The nanobody covered a mixed surface on its target, a cyanobacterial NfeD-like C-terminal domain-containing protein. This surface ran from the target's N-terminal segment, across exposed strands and a loop bearing aromatic and acidic side chains, to its C-terminal tail. All structures and effects on binding were computed with a model, and none was measured.

Target sequence: MAFTTQVELFNRPGKARVERPIQPDQQGRVFYGGTYWPARFYDSAEFVNTEVASQLSVVGRQGITLLVAPLMAAVCNL

Starting nanobody: QVQLQESGGGLVQAGGSLRLSCAVSGSISNLKRVGWYRQAPGKQREFVASIAGIGIIKYRDSVKGRFTISRDNAKNTVYLQMNSLKPEDTAVYYCNAERFSDTNPFGTDNYWGQGTQVTVSS

Backbone model:
Amino acid sequence: MAFTTQVELFNRPGKARVERPIQPDQQGRVFYGGTYWPARFYDSAEFVNTEVASQLSVVGRQGITLLVAPLMAAVCNL
Amino acid sequence: QVQLQESGGGLVQAGGSLRLSCAVSGSISNLKRVGWYRQAPGKQREFVASIAGIGIIKYRDSVKGRFTISRDNAKNTVYLQMNSLKPEDTAVYYCNAERFSDTNPFGTDNYWGQGTQVTVSS
Repeated sequence: MAFTTQVELFNRPGKARVERPIQPDQQGRVFYGGTYWPARFYDSAEFVNTEVASQLSVVGRQGITLLVAPLMAAVCNL
Repeated sequence: QVQLQESGGGLVQAGGSLRLSCAVSGSISNLKRVGWYRQAPGKQREFVASIAGIGIIKYRDSVKGRFTISRDNAKNTVYLQMNSLKPEDTAVYYCNAERFSDTNPFGTDNYWGQGTQVTVSS
């Protein structure tokens, strides 16, 4: 039986600073809460430029990996 | 496994309103997004609206301002309020749920309901 790690969503998003850029299909690294964390996008379809030192919203986590989204998480039109 | 049950479809005159419901049950932990797609005869299925677990809402441009998606977490139900309906909104409306994959942190599993017919007469 595969053990699955639950996604925990935060009621109030935090802010993190990009240390290693995040890719749609590869974890990056962010500074958050005084230390560094692996991070990936909550929704990789919402990928934005994640240059070093840019800020992202921390919206949740899965295990030790933070889930991040753009600070301006606006409604995306299709 | 996630089960989706749509309801609320029907026949309505142009300018009218309908409210669709999608009851979500089963293994609903780790849901990423729930949304609505539609398919008219002879056309490809098209995105209508979605709501993410983190609250981000998206709409197809042609329905923006007329349709409103919302979620009731206590009932595990997602709603699509459709106002100012037009004949071109006639389609089978499908509920879709994306769930984060249990085995691939970058993947998702997709689940579909059986659909509910919406018919808008002129």

Residues are numbered sequentially along each chain, without an antibody numbering scheme. Every mutation was made in the binder, in one of its three binding loops (CDR1 to CDR3), and each variant was built on the running best.

## Variant 1: position 56

The first variant had phenylalanine in place of Ile56, a CDR2 residue that rested against the target's Ala73. No effect on affinity was expected. The ring reached the target's Glu46, Ala69, Ala74 and Val75 as well as Ala73, while the binder's Asn30 lost its packing against the target's Gln6. Wider contact alone was apparently not enough, and the starting design remained the running best.

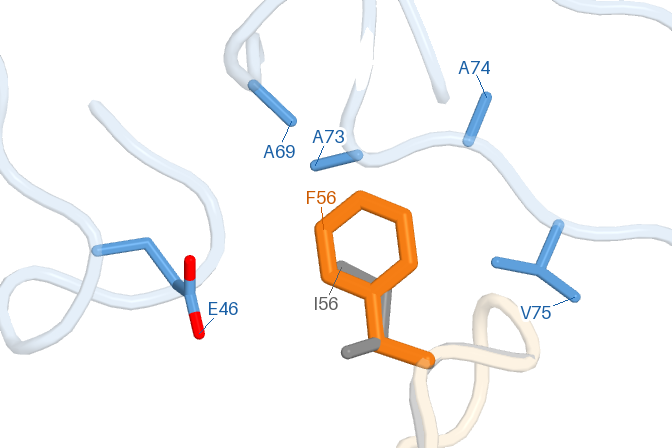
Phenylalanine (orange) in place of Ile56 (gray), with the target's Glu46, Ala69, Ala73, Ala74 and Val75 in blue. Each close-up shows one of several predicted models, with close polar atoms joined by dashes; the discussion ignores those that don't recur across predictions.

## Variant 2: positions 53, 58 and 108

This variant combined alanine in place of Gly53, arginine in place of Lys58 and valine in place of Thr108. In CDR2, the Gly53 backbone had hydrogen-bonded to the target's Tyr42 and Lys58 had formed a salt bridge with its Glu46; Thr108, in CDR3, had no lasting contact.

Relative to the running best, the predicted interaction was neither stronger nor weaker. The pose shifted, but the hydrogen bond and salt bridge survived, as might be expected when backbone and charge are conserved. Val108 found no partner, and the mutations were not kept.

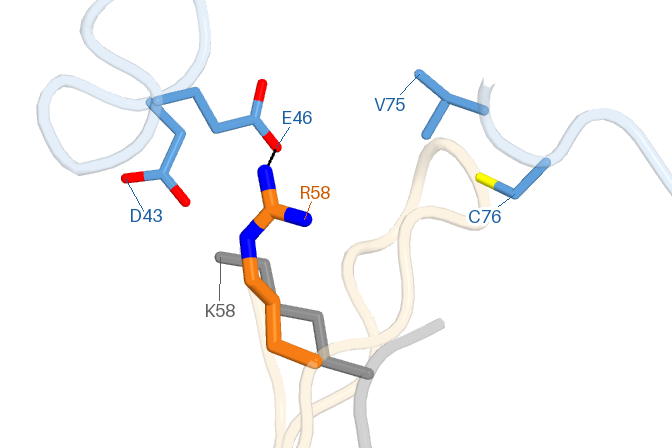
Arginine in place of Lys58, with the target's Asp43, Glu46, Val75 and Cys76.

## Variant 3: positions 56, 102, 105 and 106

Phenylalanine in place of Ile56 returned, alongside glutamine in place of Asp102, arginine in place of Pro105 and tryptophan in place of Phe106. Among these CDR3 residues, Asp102 had grazed the target's Thr4, Pro105 had packed and hydrogen-bonded against its Arg40, and Phe106 had covered its Asp25, Gln26, Gln27 and Arg40.

The model expected binding to rise, and this variant became the running best. Gln102 paired backbone to backbone with the target's Thr4. Arg105 kept the backbone bond to Arg40 and added hydrogen bonds to the target's Gln27 and Thr65, although its charge lay close to that of Arg40. Trp106 occupied much the same site as before, and Phe56 touched only the target's Ala73. The new hydrogen bonds plausibly helped, but no single mutation could be credited.

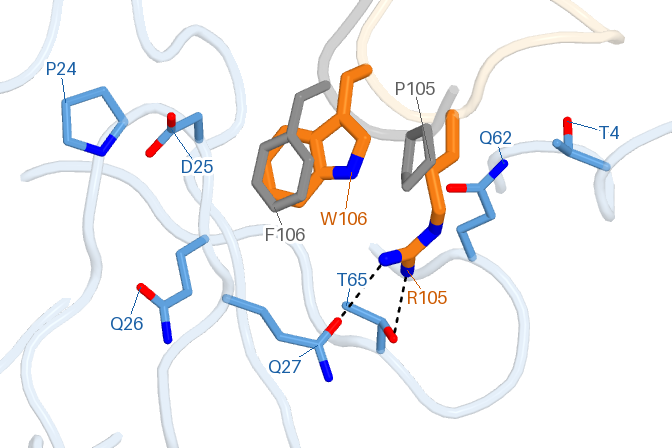
Tryptophan in place of Phe106 and arginine in place of Pro105, with target residues including Thr4, Asp25, Gln26, Gln27 and Thr65.

## Variant 4: position 57

Valine was tried in place of Ile57, a CDR2 residue that brushed the target's Val75 and Leu78. The predicted effect on affinity was negligible. The shorter side chain made no lasting contact, suggesting that the original had contributed little at this stage. The running best was unchanged.

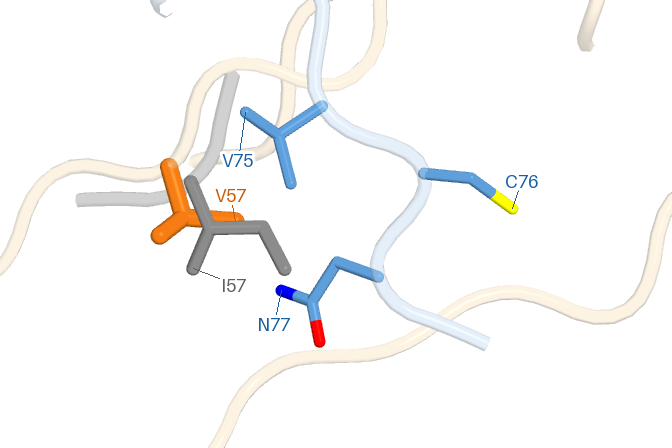
Valine in place of Ile57, with the target's Val75, Cys76 and Asn77.

## Variant 5: position 52

Methionine was introduced in place of Ala52, a CDR2 residue that only just reached the target's Tyr42. Relative to the running best, this made the predicted interaction much stronger, and the mutation was carried forward.

Met52 packed against the target's Tyr42, Asp43, Glu46 and Phe47, and the binder's Phe56 gained contact with the target's Pro70, although CDR3 gave up some N-terminal contacts. Methionine is long, flexible and nonpolar, and it probably filled a space beside the aromatic rings that alanine had left empty.

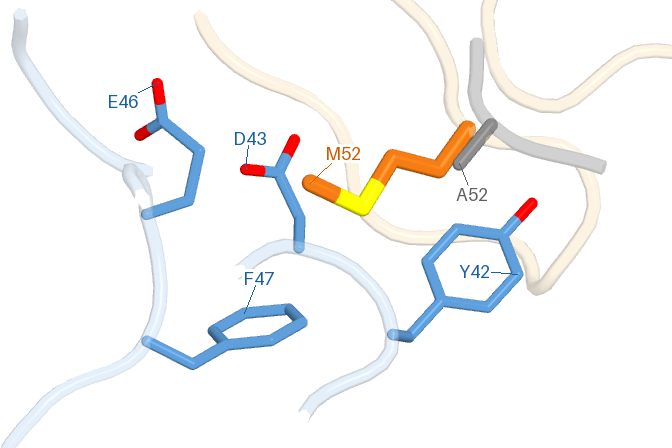
Methionine in place of Ala52, with the target's Tyr42, Asp43, Glu46 and Phe47.

## Variant 6: position 103

This variant had serine in place of Thr103, which lay in CDR3 against the target's Met1. The model expected binding to hold. Ser103 left Met1 and only skimmed the target's Thr4, so the contact with the chain end seemed dispensable. The mutation was not adopted.

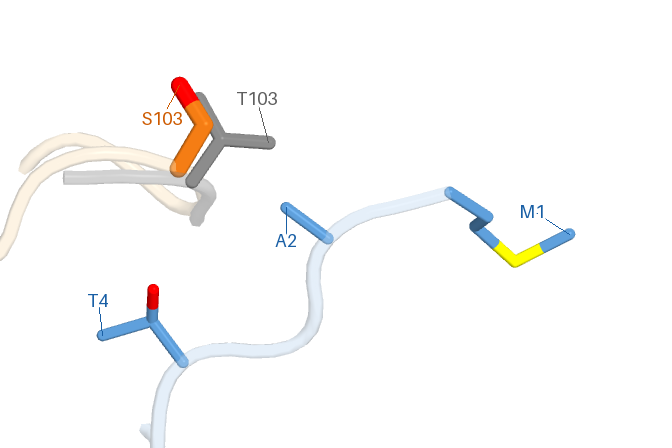
Serine in place of Thr103, with the target's Met1, Ala2 and Thr4.

## Variant 7: position 56

Isoleucine was restored in place of Phe56, which by now lay against the target's Phe47, Ala69, Pro70 and Met72. The predicted effect on affinity was detrimental, and phenylalanine stayed.

Ile56 touched only the target's Phe47 and Ala73, and probably covered this nonpolar patch less well than a broad ring. The same two residues had been interchangeable in variant 1, so the ring's value appeared to depend on the surrounding interface, perhaps including the binder's Met52.

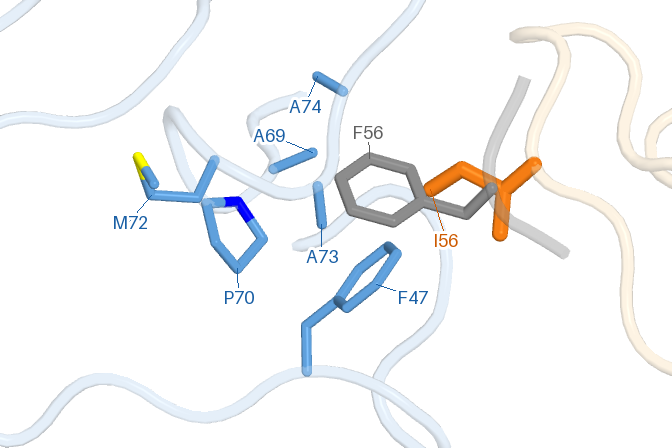
Isoleucine in place of Phe56, with target residues including Phe47, Ala69, Pro70, Met72 and Ala73.

## Variant 8: positions 53, 54 and 56

CDR2 received arginine in place of Gly53, methionine in place of Ile54 and lysine in place of Phe56. Gly53 had bonded to the target's Tyr42, Ile54 had packed on its Tyr42 and Val59, and Phe56 had covered the nonpolar patch.

The predicted interaction was much weaker than that of the running best, which was retained. The model could not place the binder reliably, so no new contacts could be assigned. Bringing positive charges onto a largely hydrophobic surface was a possible cause.

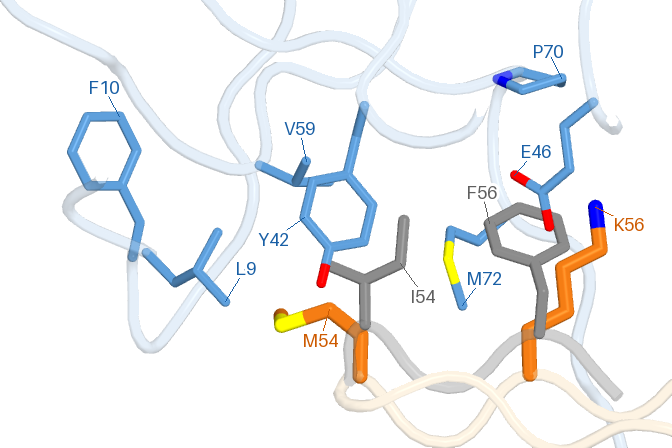
Lysine in place of Phe56 and methionine in place of Ile54, with target residues including Tyr42, Val59, Pro70 and Met72.

## Variant 9: positions 56, 57 and 100

Here the mutations were isoleucine in place of Phe56, phenylalanine in place of Ile57 and valine in place of Phe100. Next to Phe56 on its patch, Ile57 now packed and paired backbones with the target's Val75, while Phe100 in CDR3 lay on the target's Val7 and Tyr42.

The model expected binding to fall sharply, and the variant was discarded. No dependable pose emerged. Isoleucine at 56 was already unfavorable alone, and shrinking Phe100 may have removed further packing.

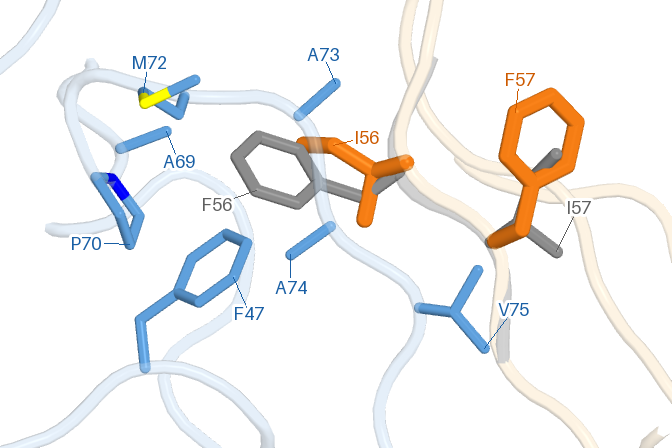
Isoleucine in place of Phe56 and phenylalanine in place of Ile57, overlaid on the earlier design's pose, with target residues including Phe47, Pro70 and Val75.

## Variant 10: positions 58, 100 and 103

This variant carried methionine in place of Lys58, methionine in place of Phe100 and asparagine in place of Thr103. Lys58 had paired with the target's Glu46 and touched its Leu78, Phe100 had covered its Val7 and Tyr42, and Thr103 had met its Met1.

The predicted effect on affinity was strongly detrimental, and the running best stood. The binder's position was uncertain. Methionine cannot form the salt bridge to Glu46, but that loss could not be separated from the other changes.

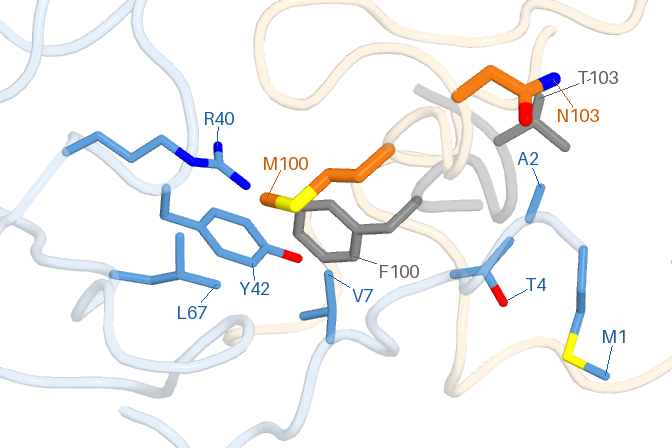
Methionine in place of Phe100 and asparagine in place of Thr103, with target residues including Met1, Thr4, Val7 and Tyr42.

## Variant 11: positions 32, 53, 56 and 101

The mutations were glutamine in place of Lys32, serine in place of Gly53, lysine in place of Phe56 and tyrosine in place of Ser101. Lys32, in CDR1, had packed on the target's Tyr42 and Asp43 and, like Gly53, bonded to Tyr42 through its backbone. Phe56 had occupied its patch, and Ser101 had grazed the target's Thr4.

Relative to the running best, the predicted interaction was far weaker, and nothing was kept. No trustworthy pose was found. Lysine on the nonpolar patch was again a suspect, as was the loss of a positive charge beside the target's Asp43.

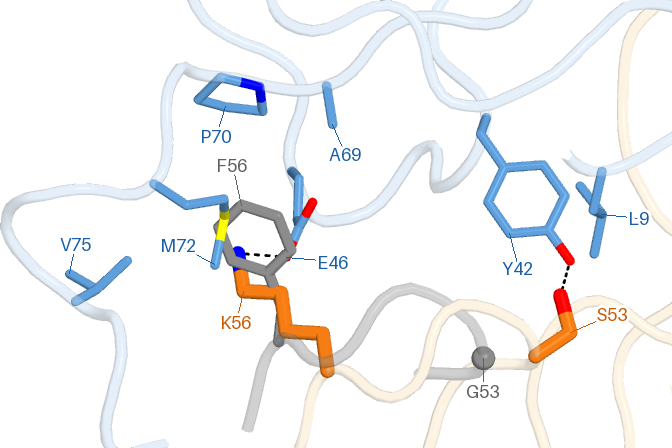
Lysine in place of Phe56 and serine in place of Gly53, with target residues including Tyr42, Ala69, Pro70 and Met72.

## Variant 12: positions 55, 56 and 57

Consecutive CDR2 positions received glutamine in place of Gly55, threonine in place of Phe56 and valine in place of Ile57. Gly55 had no regular partner, whereas Phe56 held the nonpolar patch and Ile57 the target's Val75.

The model expected binding to drop steeply, and the variant was set aside. Its pose was unresolved. Small, polar threonine probably suited the patch poorly, and replacing glycine may have restricted the loop's turn.

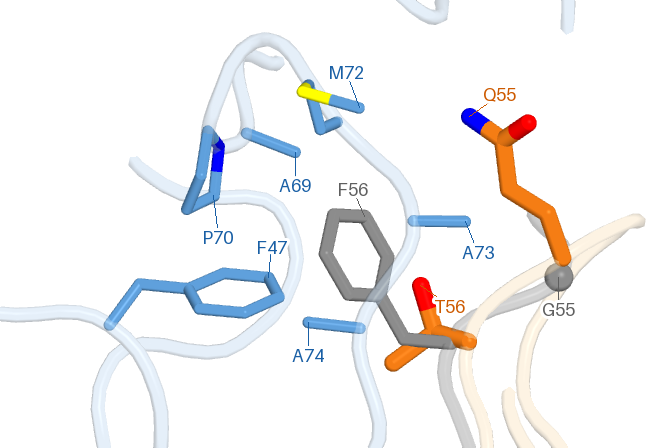
Threonine in place of Phe56 and glutamine in place of Gly55, overlaid on the earlier design's pose, with target residues including Phe47, Ala69, Pro70 and Met72.

## Variant 13: positions 53, 104 and 106

This variant had valine in place of Gly53, glutamine in place of Asn104 and aspartate in place of Trp106. Gly53 had bonded to the target's Tyr42, Asn104 had brushed its Thr4, and Trp106 had lain across its Asp25, Gln27 and Arg40.

The predicted effect on affinity was beneficial, and all three mutations entered the running best. Asp106 formed a salt bridge with the target's Arg40, and the binder's Arg105 no longer crowded that positive charge. Val53 lost the hydrogen bond and lightly touched the target's Leu9 and Tyr42, Gln104 stayed peripheral, and Phe56 extended to the target's Val75. Better charge matching was the likeliest explanation, although aspartate was not tested alone.

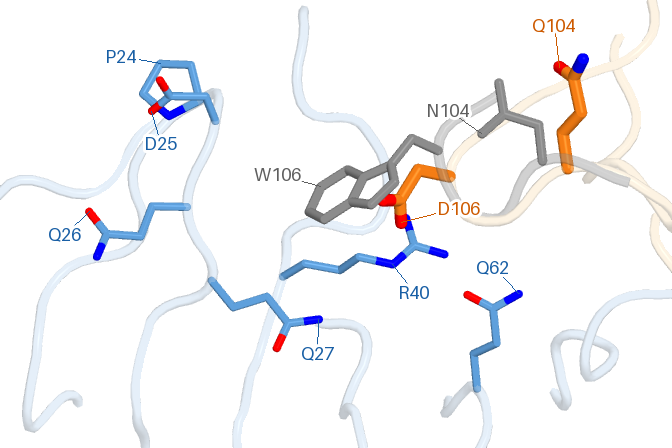
Aspartate in place of Trp106 and glutamine in place of Asn104, with target residues including Asp25, Gln27 and Arg40.

## Variant 14: positions 31, 53, 100 and 106

The next combination was serine in place of Leu31, arginine in place of Val53, methionine in place of Phe100 and glycine in place of Asp106. Leu31, in CDR1, and Val53 had both skimmed the target's Leu9 and Tyr42. Phe100 had packed on its Val7 and Tyr42, and Asp106 had paired with its Arg40.

The predicted interaction was much weaker than for the running best, so the variant was dropped. Arg53 packed on Leu9 and Met100 kept the same partners as phenylalanine, but Ser31 and Gly106 made no lasting contact. The binder's Arg105 again approached Arg40, and CDR3 lost contacts with the target's Met1, Phe3 and Thr4. A new salt bridge from the binder's Arg33 to the target's Glu46 evidently did not compensate. The pattern was consistent with Asp106 anchoring CDR3, without isolating that role.

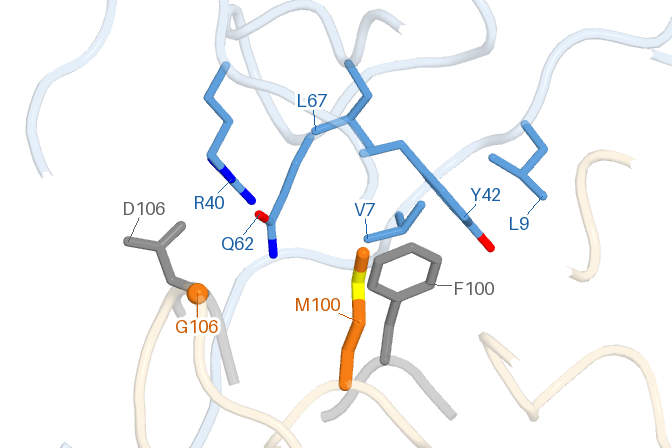
Methionine in place of Phe100 and glycine in place of Asp106, with target residues including Val7, Arg40 and Tyr42.

## Variant 15: positions 30, 33, 53 and 56

This variant combined isoleucine in place of Asn30, glycine in place of Arg33, proline in place of Val53 and leucine in place of Phe56. In CDR1, Asn30 had grazed the target's Gln6 and Val7, and Arg33 had formed a salt bridge with its Asp43. Val53 had lain near the target's Leu9 and Tyr42, and Phe56 on the nonpolar patch.

The model expected binding to fall greatly, leaving the running best unchanged. It gave no reliable pose. Losing the salt bridge, losing the ring or constraining CDR2 with proline could each have contributed.

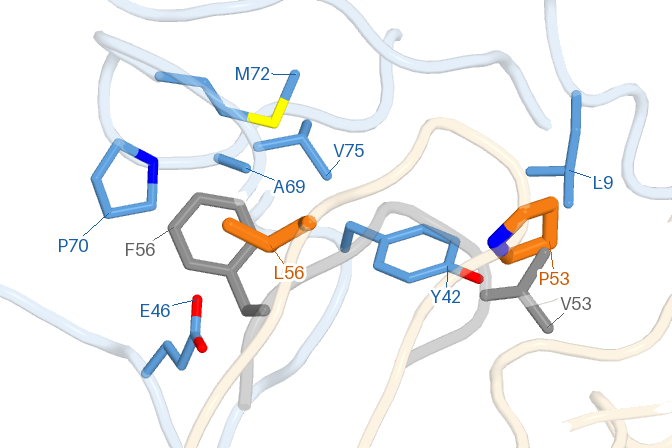
Leucine in place of Phe56 and proline in place of Val53, with target residues including Leu9, Tyr42, Pro70 and Met72.

## Variant 16: positions 54, 59 and 105

The mutations were arginine in place of Ile54, methionine in place of Tyr59 and serine in place of Arg105. Ile54 had packed on the target's Tyr42 and Val59, and Arg105 had hydrogen-bonded to its Thr65; the binder's Tyr59 had no consistent contact.

The predicted effect on affinity was severely detrimental, and the variant was not retained. The binder could not be positioned with confidence. Arginine may have been too long and too polar for the site that isoleucine filled, and serine was probably too short to reach Thr65.

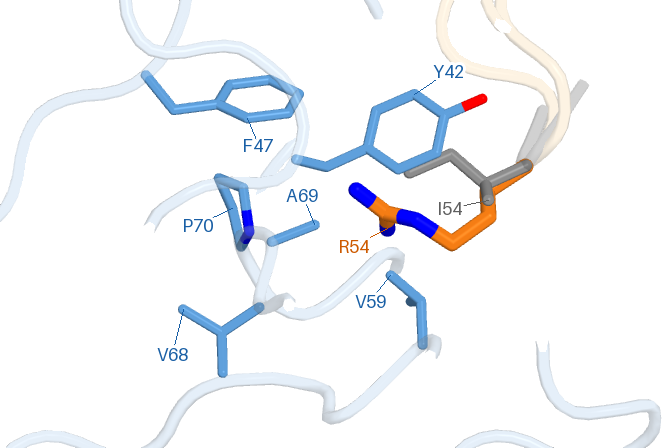
Arginine in place of Ile54, overlaid on the earlier design's pose, with target residues including Tyr42, Phe47 and Val59.

## The resulting interface

Variant 13 was the overall best, with a confidently modelled interface and far stronger predicted binding than the starting design. It had acquired Met52, Val53, Phe56, Gln102, Gln104, Arg105 and Asp106.

Final nanobody: QVQLQESGGGLVQAGGSLRLSCAVSGSISNLKRVGWYRQAPGKQREFVASIMVIGFIKYRDSVKGRFTISRDNAKNTVYLQMNSLKPEDTAVYYCNAERFSQTQRDGTDNYWGQGTQVTVSS

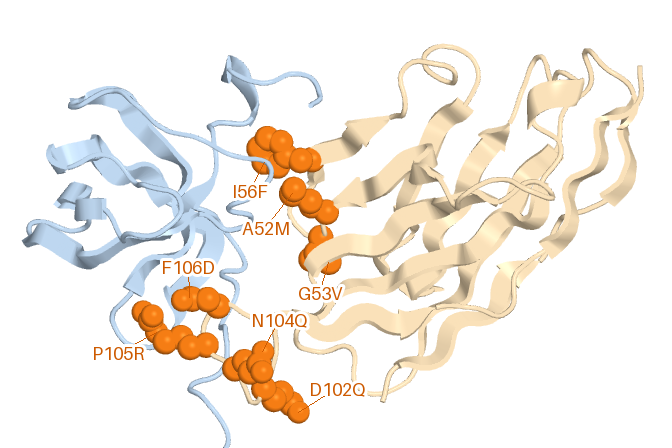
The final complex, with the target in pale blue, the binder in pale orange and the side chains that differ from the start as orange spheres.

The predictions favored nonpolar packing around the target's Tyr42 and Phe47. The clearest evidence came from single mutations, which supported a long hydrophobic side chain at binder position 52 and, in that later interface, an aromatic ring at 56. The binder's Ile54 and Phe100 completed the packing around Tyr42, although neither was varied alone.

Around this core, the favored design matched the target's charges, with Lys32 and Arg33 facing the target's Asp43, a basic residue at 58 facing its Glu46, and Asp106 facing its Arg40. The binder's Gln102 and Arg105 added hydrogen bonds to the target's Thr4 and Thr65, while positions 57, 103 and 108 tolerated conservative changes. The predictions argued against giving up the ring at 56 and, on the less direct evidence of combined mutations, against placing a positive charge at 54 or 56 or removing the partners of the target's charged residues.